Biochemist: The target is a bacterial DNA-binding transcriptional regulator of the MarR family: MNESHKGPIFTDIVLEVFKLGGLLVSEGDQMGAEFGITSARWKILGALALSDEPQTVPQIARSMGLTRQAVQRLVDAMHDDALLLFSENPGHKRAKWINLSERGKTVFSKLSEKQSGWAAQCSEGISATELETALSVLKRIARAIDH

The starting design is a 67-residue minibinder: GLTPAEKKRYLLIAEAAIYHNHELAALALADKMEDGSKEERAEIWKQFDELRATTKKLVAEAREKYA

How does it sit?

Structural biologist: Its first helix runs along the target's helical stretch from D12 to S26, then reaches target R41 and R73. Its second helix lays W45 against the target's G36–T38 loop and F48 against target D29 and T38. These structures, and every change in binding we discuss, are computed predictions rather than measurements.

Biochemist: Take R9→M. That first-helix arginine forms a salt bridge with target D12.

Structural biologist: The variant ranks lower, with no reliable placement on the target. Methionine keeps a long side chain but has no charge, so the pairing with D12 probably matters.

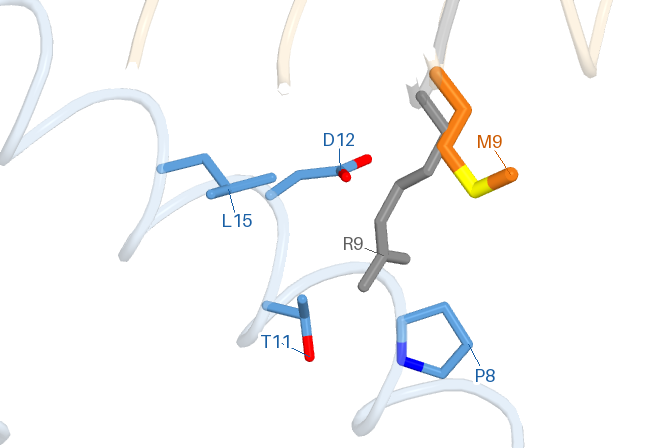
R9→M near target D12 and L15, with the old side chain gray, the new one orange and target residues blue. Here and below, any dashes link polar atoms that lie close in one sampled model; the discussion ignores those that don't recur across predictions.

Biochemist: What about E15→W, Y19→D and H22→T? In the first helix, E15 pairs with target K19, Y19 lies against target K19, G22 and L23, and H22 touches target S26.

Structural biologist: That ranks far lower, and its position is uncertain. Losing a charge pair and two rings could undermine this stretch, but the swaps can't be judged separately.

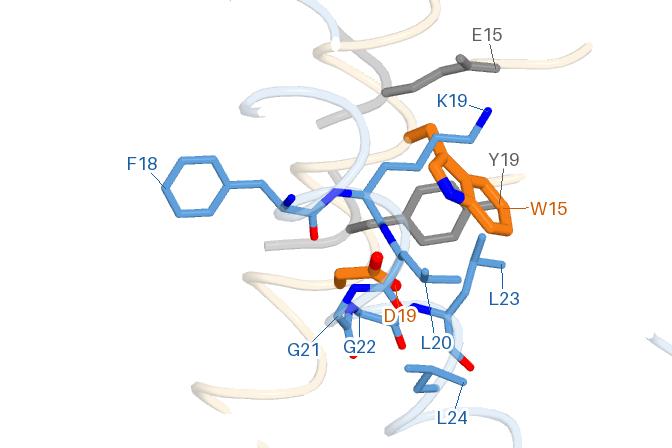
Y19→D and E15→W, laid onto the earlier design's pose, near target K19, G22 and L23.

Biochemist: And A30→E, E34→L and F48→M? A30 touches target T38, E34 pairs with target R41 and contacts L74 and A77, and F48 rests on target D29 and T38.

Structural biologist: This ranks higher, and all three swaps enter the running best. E30 takes over the salt bridge to target R41, hydrogen-bonds to T38 and touches L74. L34 lies against target R73 and L74, while M48 and binder M33 contact T38. Binder R41 loses both its pairing with target D81 and its closeness to the like-charged target R41. Moving the acid may free position 34 for greasy packing, though no swap is tested alone.

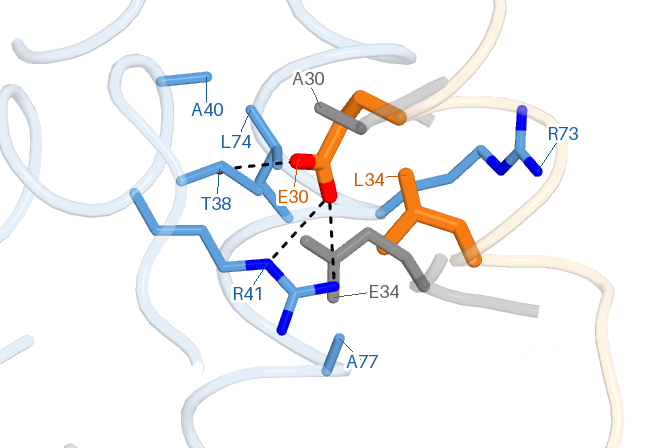
E34→L and A30→E near target T38, R41, R73 and L74.

Biochemist: Try L12→K, E23→M and L34→E. L12 lies across target D12, L15 and E16, E23 touches target V25, and L34 has those R73 and L74 contacts.

Structural biologist: It ranks below the running best. K12 touches only target D12, and M23 contacts G21 and V25. E34 reclaims target R41, while E30 loses that bridge and its T38 hydrogen bond, bonding instead to target S39 close to the acidic D29. The glutamates may compete for one arginine, and reduced packing at 12 could also contribute.

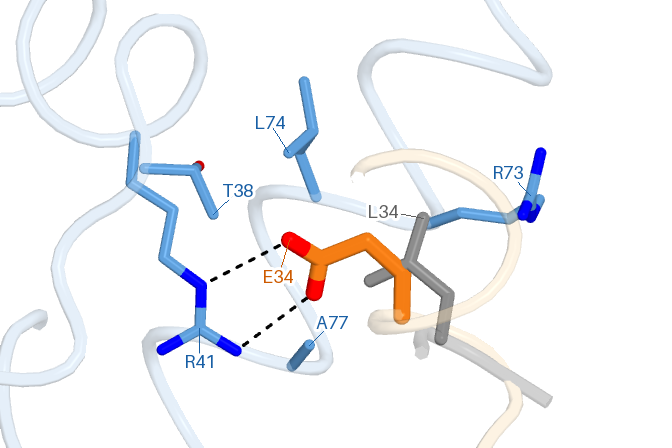
L34→E near target R41, R73 and L74.

Biochemist: How about E23→Y, D31→L and R52→Y? E23 touches target V25, D31 has a salt bridge and backbone hydrogen bond with target R73, and R52, on the second helix, rests on target S26 and Q30.

Structural biologist: Far lower, without a dependable docking position. Leucine cannot pair with R73, and the tyrosines may fit poorly, but the cause is unresolved.

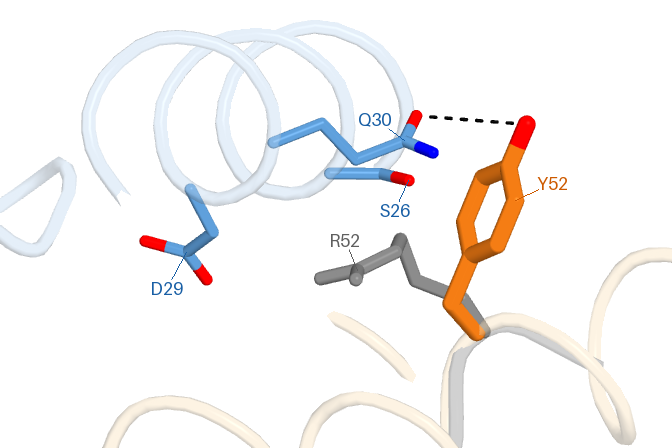
R52→Y near target S26, D29 and Q30.

Biochemist: Consider L12→F, A26→I and R63→E. L12 covers target D12, L15 and E16, A26 grazes target V25 and D29, and R63 sits near the like-charged target K19.

Structural biologist: The ranking falls a long way, and no trustworthy complex emerges. An acid near K19 looks sensible, so I suspect crowding at 12 or 26, though that is conjecture.

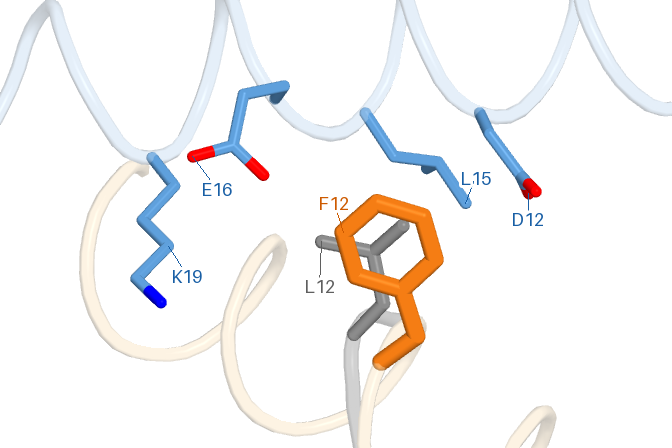
L12→F near target D12, L15, E16 and K19.

Biochemist: What of A16→V, D31→N and L34→F? A16 sits against target L15, D31 pairs with target R73, and L34 contacts R73 and L74.

Structural biologist: This variant ranks far lower, with its placement in doubt. It enlarges two packing residues and neutralizes an acid, and any of those could be responsible.

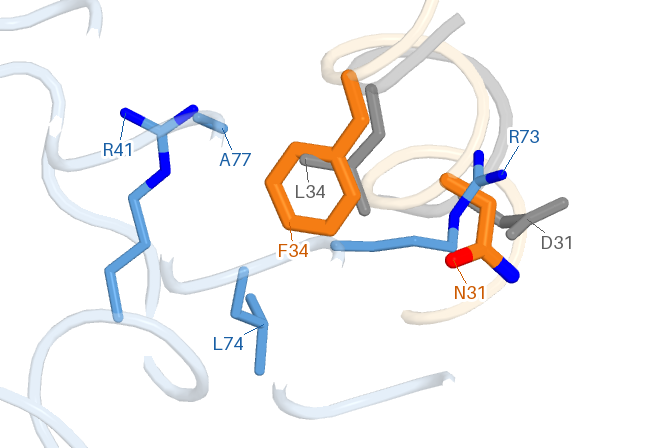
L34→F and D31→N near target R41, R73, L74 and A77.

Biochemist: Then H22→F, E30→A and L34→E? H22 touches target S26, E30 engages target T38, R41 and L74, and L34 lies on R73 and L74.

Structural biologist: It comes out far lower and lacks a credible pose. Positions 30 and 34 revert to their starting residues, which may forfeit the earlier gain. The starting design does dock with those residues, so replacing polar histidine with phenylalanine is also suspect.

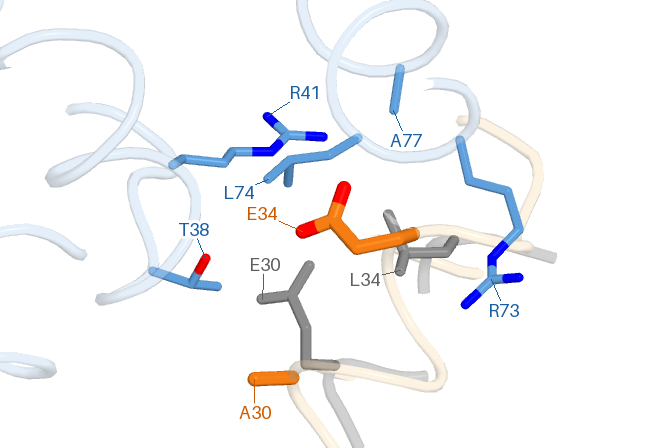
L34→E and E30→A near target T38, R41, R73 and L74.

Biochemist: Take A16→G, Y19→K and E23→D. The old residues touch target L15, the K19–L23 patch and V25, respectively.

Structural biologist: They rank far lower together, with no settled fit. Glycine can loosen a helix, lysine would bring positive charge toward target K19, and aspartate has less reach. All are plausible costs.

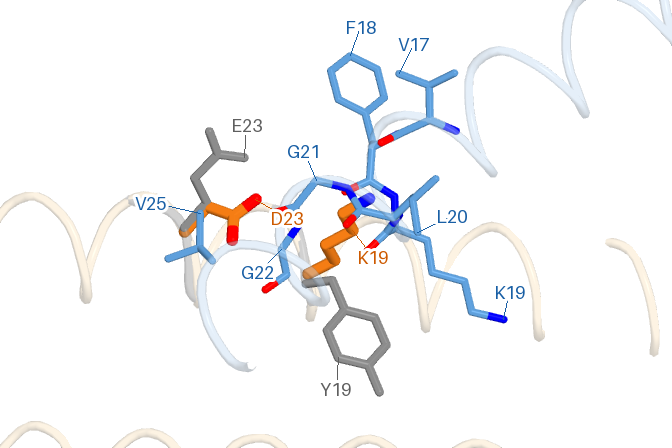
Y19→K and E23→D, laid onto the earlier design's pose, near target K19, G22 and V25.

Biochemist: And R9→H, E23→D and E30→D? R9 pairs with target D12, E23 touches target V25, and E30 engages target T38, R41 and L74.

Structural biologist: Lower, and the binding position is unclear. Every side chain gets shorter, so lost reach may be the problem. Histidine is also mostly uncharged, echoing the methionine result at 9.

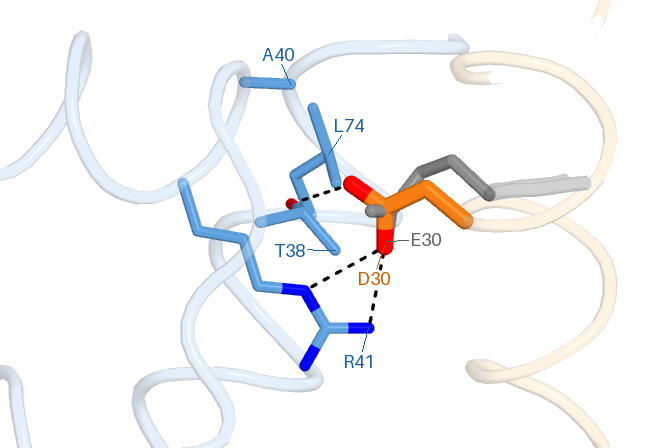
E30→D near target T38, R41 and L74.

Biochemist: What does D31→Q do alone? The aspartate holds target R73 through a salt bridge and a backbone hydrogen bond.

Structural biologist: It ranks lower. Glutamine hydrogen-bonds to R73 but cannot form the salt bridge. That suggests the charge matters, consistent with the leucine and asparagine variants.

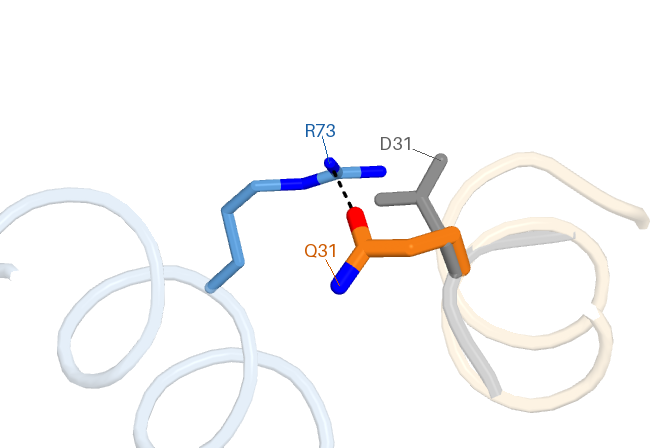
D31→Q beside target R73.

Biochemist: And I13→V, where the first-helix isoleucine just brushes target L15?

Structural biologist: The ranking is essentially unchanged, so the running best keeps I13. Valine brushes L15 too, and the missing carbon apparently contributes little.

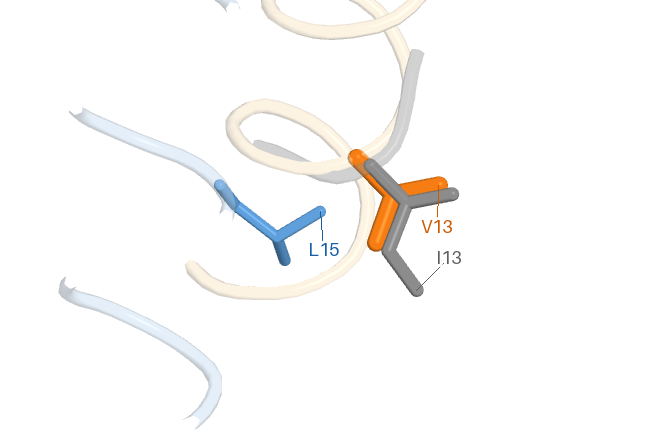
I13→V beside target L15.

Biochemist: Consider Y10→N, L12→R and A25→G, all in the first helix. Y10 and A25 have no consistent target contact, while L12 covers target D12, L15 and E16.

Structural biologist: This ranks higher and becomes the running best. R12 packs against target D12 and L15 and forms salt bridges with D12 and E16. Binder R41 also returns to target D81, near target R41. N10 and G25 still make no steady contact, so arginine is the likeliest contributor, though it isn't isolated. Charge alone may not suffice, since lysine at 12 makes neither bridge in its variant.

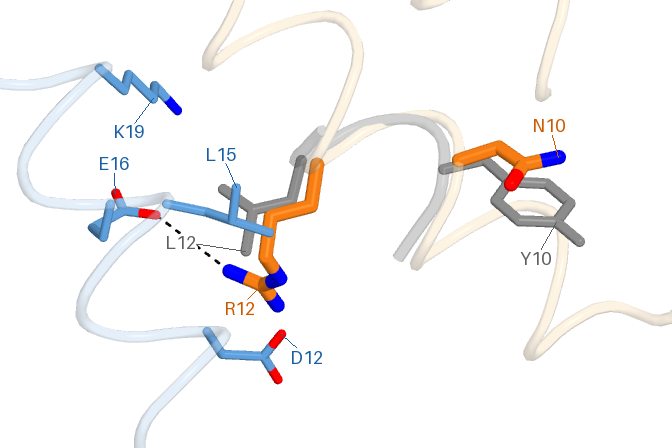
L12→R and Y10→N near target D12, L15 and E16.

Biochemist: How does R52→N fare? In the running best, that arginine lies against target Q30.

Structural biologist: It drops to a lower rank. Asparagine keeps the Q30 contact and hydrogen-bonds to target S26, and binder R41 is no longer close to target R41. Those changes don't explain the loss, though arginine's length or charge may help.

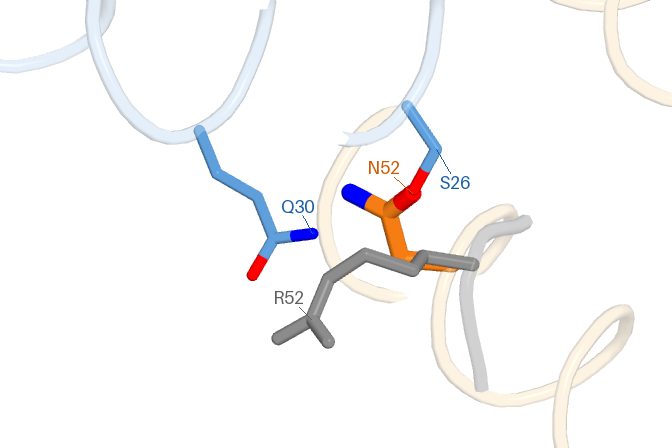
R52→N near target S26 and Q30.

Biochemist: What about A42→P? That alanine is early in the second helix and has no steady contact with the target.

Structural biologist: It ranks far higher, and the running best takes the proline. P42 makes no steady contact either, but binder K38 gains a hydrogen bond to the backbone of target D80, while M48 leaves target T38. Proline restricts the backbone and may reposition the start of this helix, although the contacts don't clearly account for so large a gain.

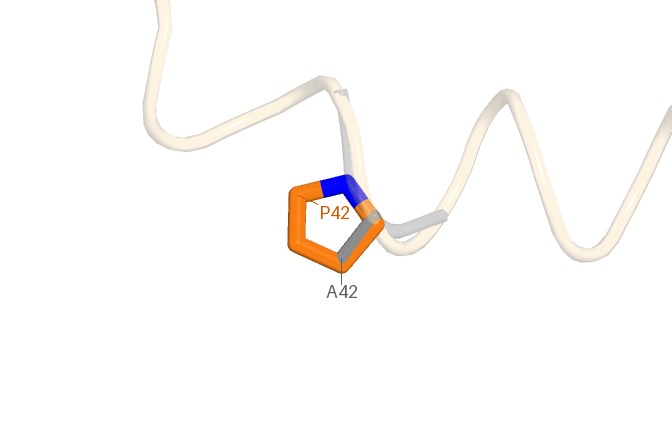
A42→P, with no target residue close enough to be drawn.

Biochemist: And A26→S, where the alanine grazes target V25 and D29?

Structural biologist: It ranks about level, so A26 stays. Serine hydrogen-bonds to target D29, but that may only repay the cost of taking both groups away from water.

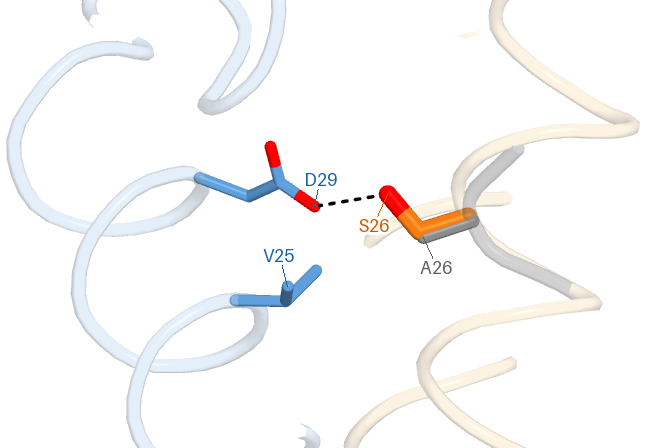
A26→S near target V25 and D29.

Biochemist: Which design is best overall?

Structural biologist: The one carrying Y10→N, L12→R, A25→G, A30→E, E34→L, A42→P and F48→M. It ranks far above the start, with a confidently predicted interface: GLTPAEKKRNLRIAEAAIYHNHELGALALEDKMLDGSKEERPEIWKQMDELRATTKKLVAEAREKYA

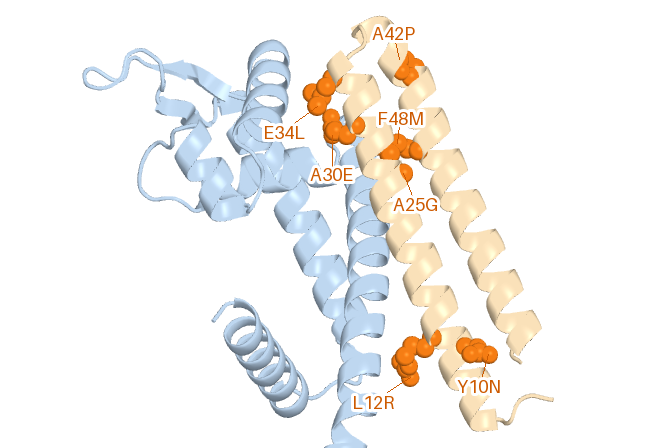
The final complex, with the target pale blue, the binder pale orange and side chains that differ from the start as orange spheres.

Biochemist: So what does this target want from a binder?

Structural biologist: The predictions favor matched charges around a packed center. Binder R9 and R12 meet the target's acidic D12 and E16 patch, while binder E15, E30 and D31 pair with target K19, R41 and R73, respectively. Single swaps support the charges at 9 and 31 most directly. In the final model, binder D35 also pairs with target R73, and binder K38 and R41 with target D81.

For packing, the favored design has small A16 against target L15, rings at 19, 20 and 22 along target F18–S26, leucine at 34 on target L74, and W45 on the target loop, though none is tested alone. Arginine at 52 beats asparagine, and proline at 42 helps, apparently indirectly.

The predictions argue against neutralizing 9 or 31. More tentatively, they disfavor a second acid at 34, shorter acids at 23 and 30, and added bulk at 16 or 26. An extra hydrogen bond, as at 26 or 52, is no guarantee of better predicted binding.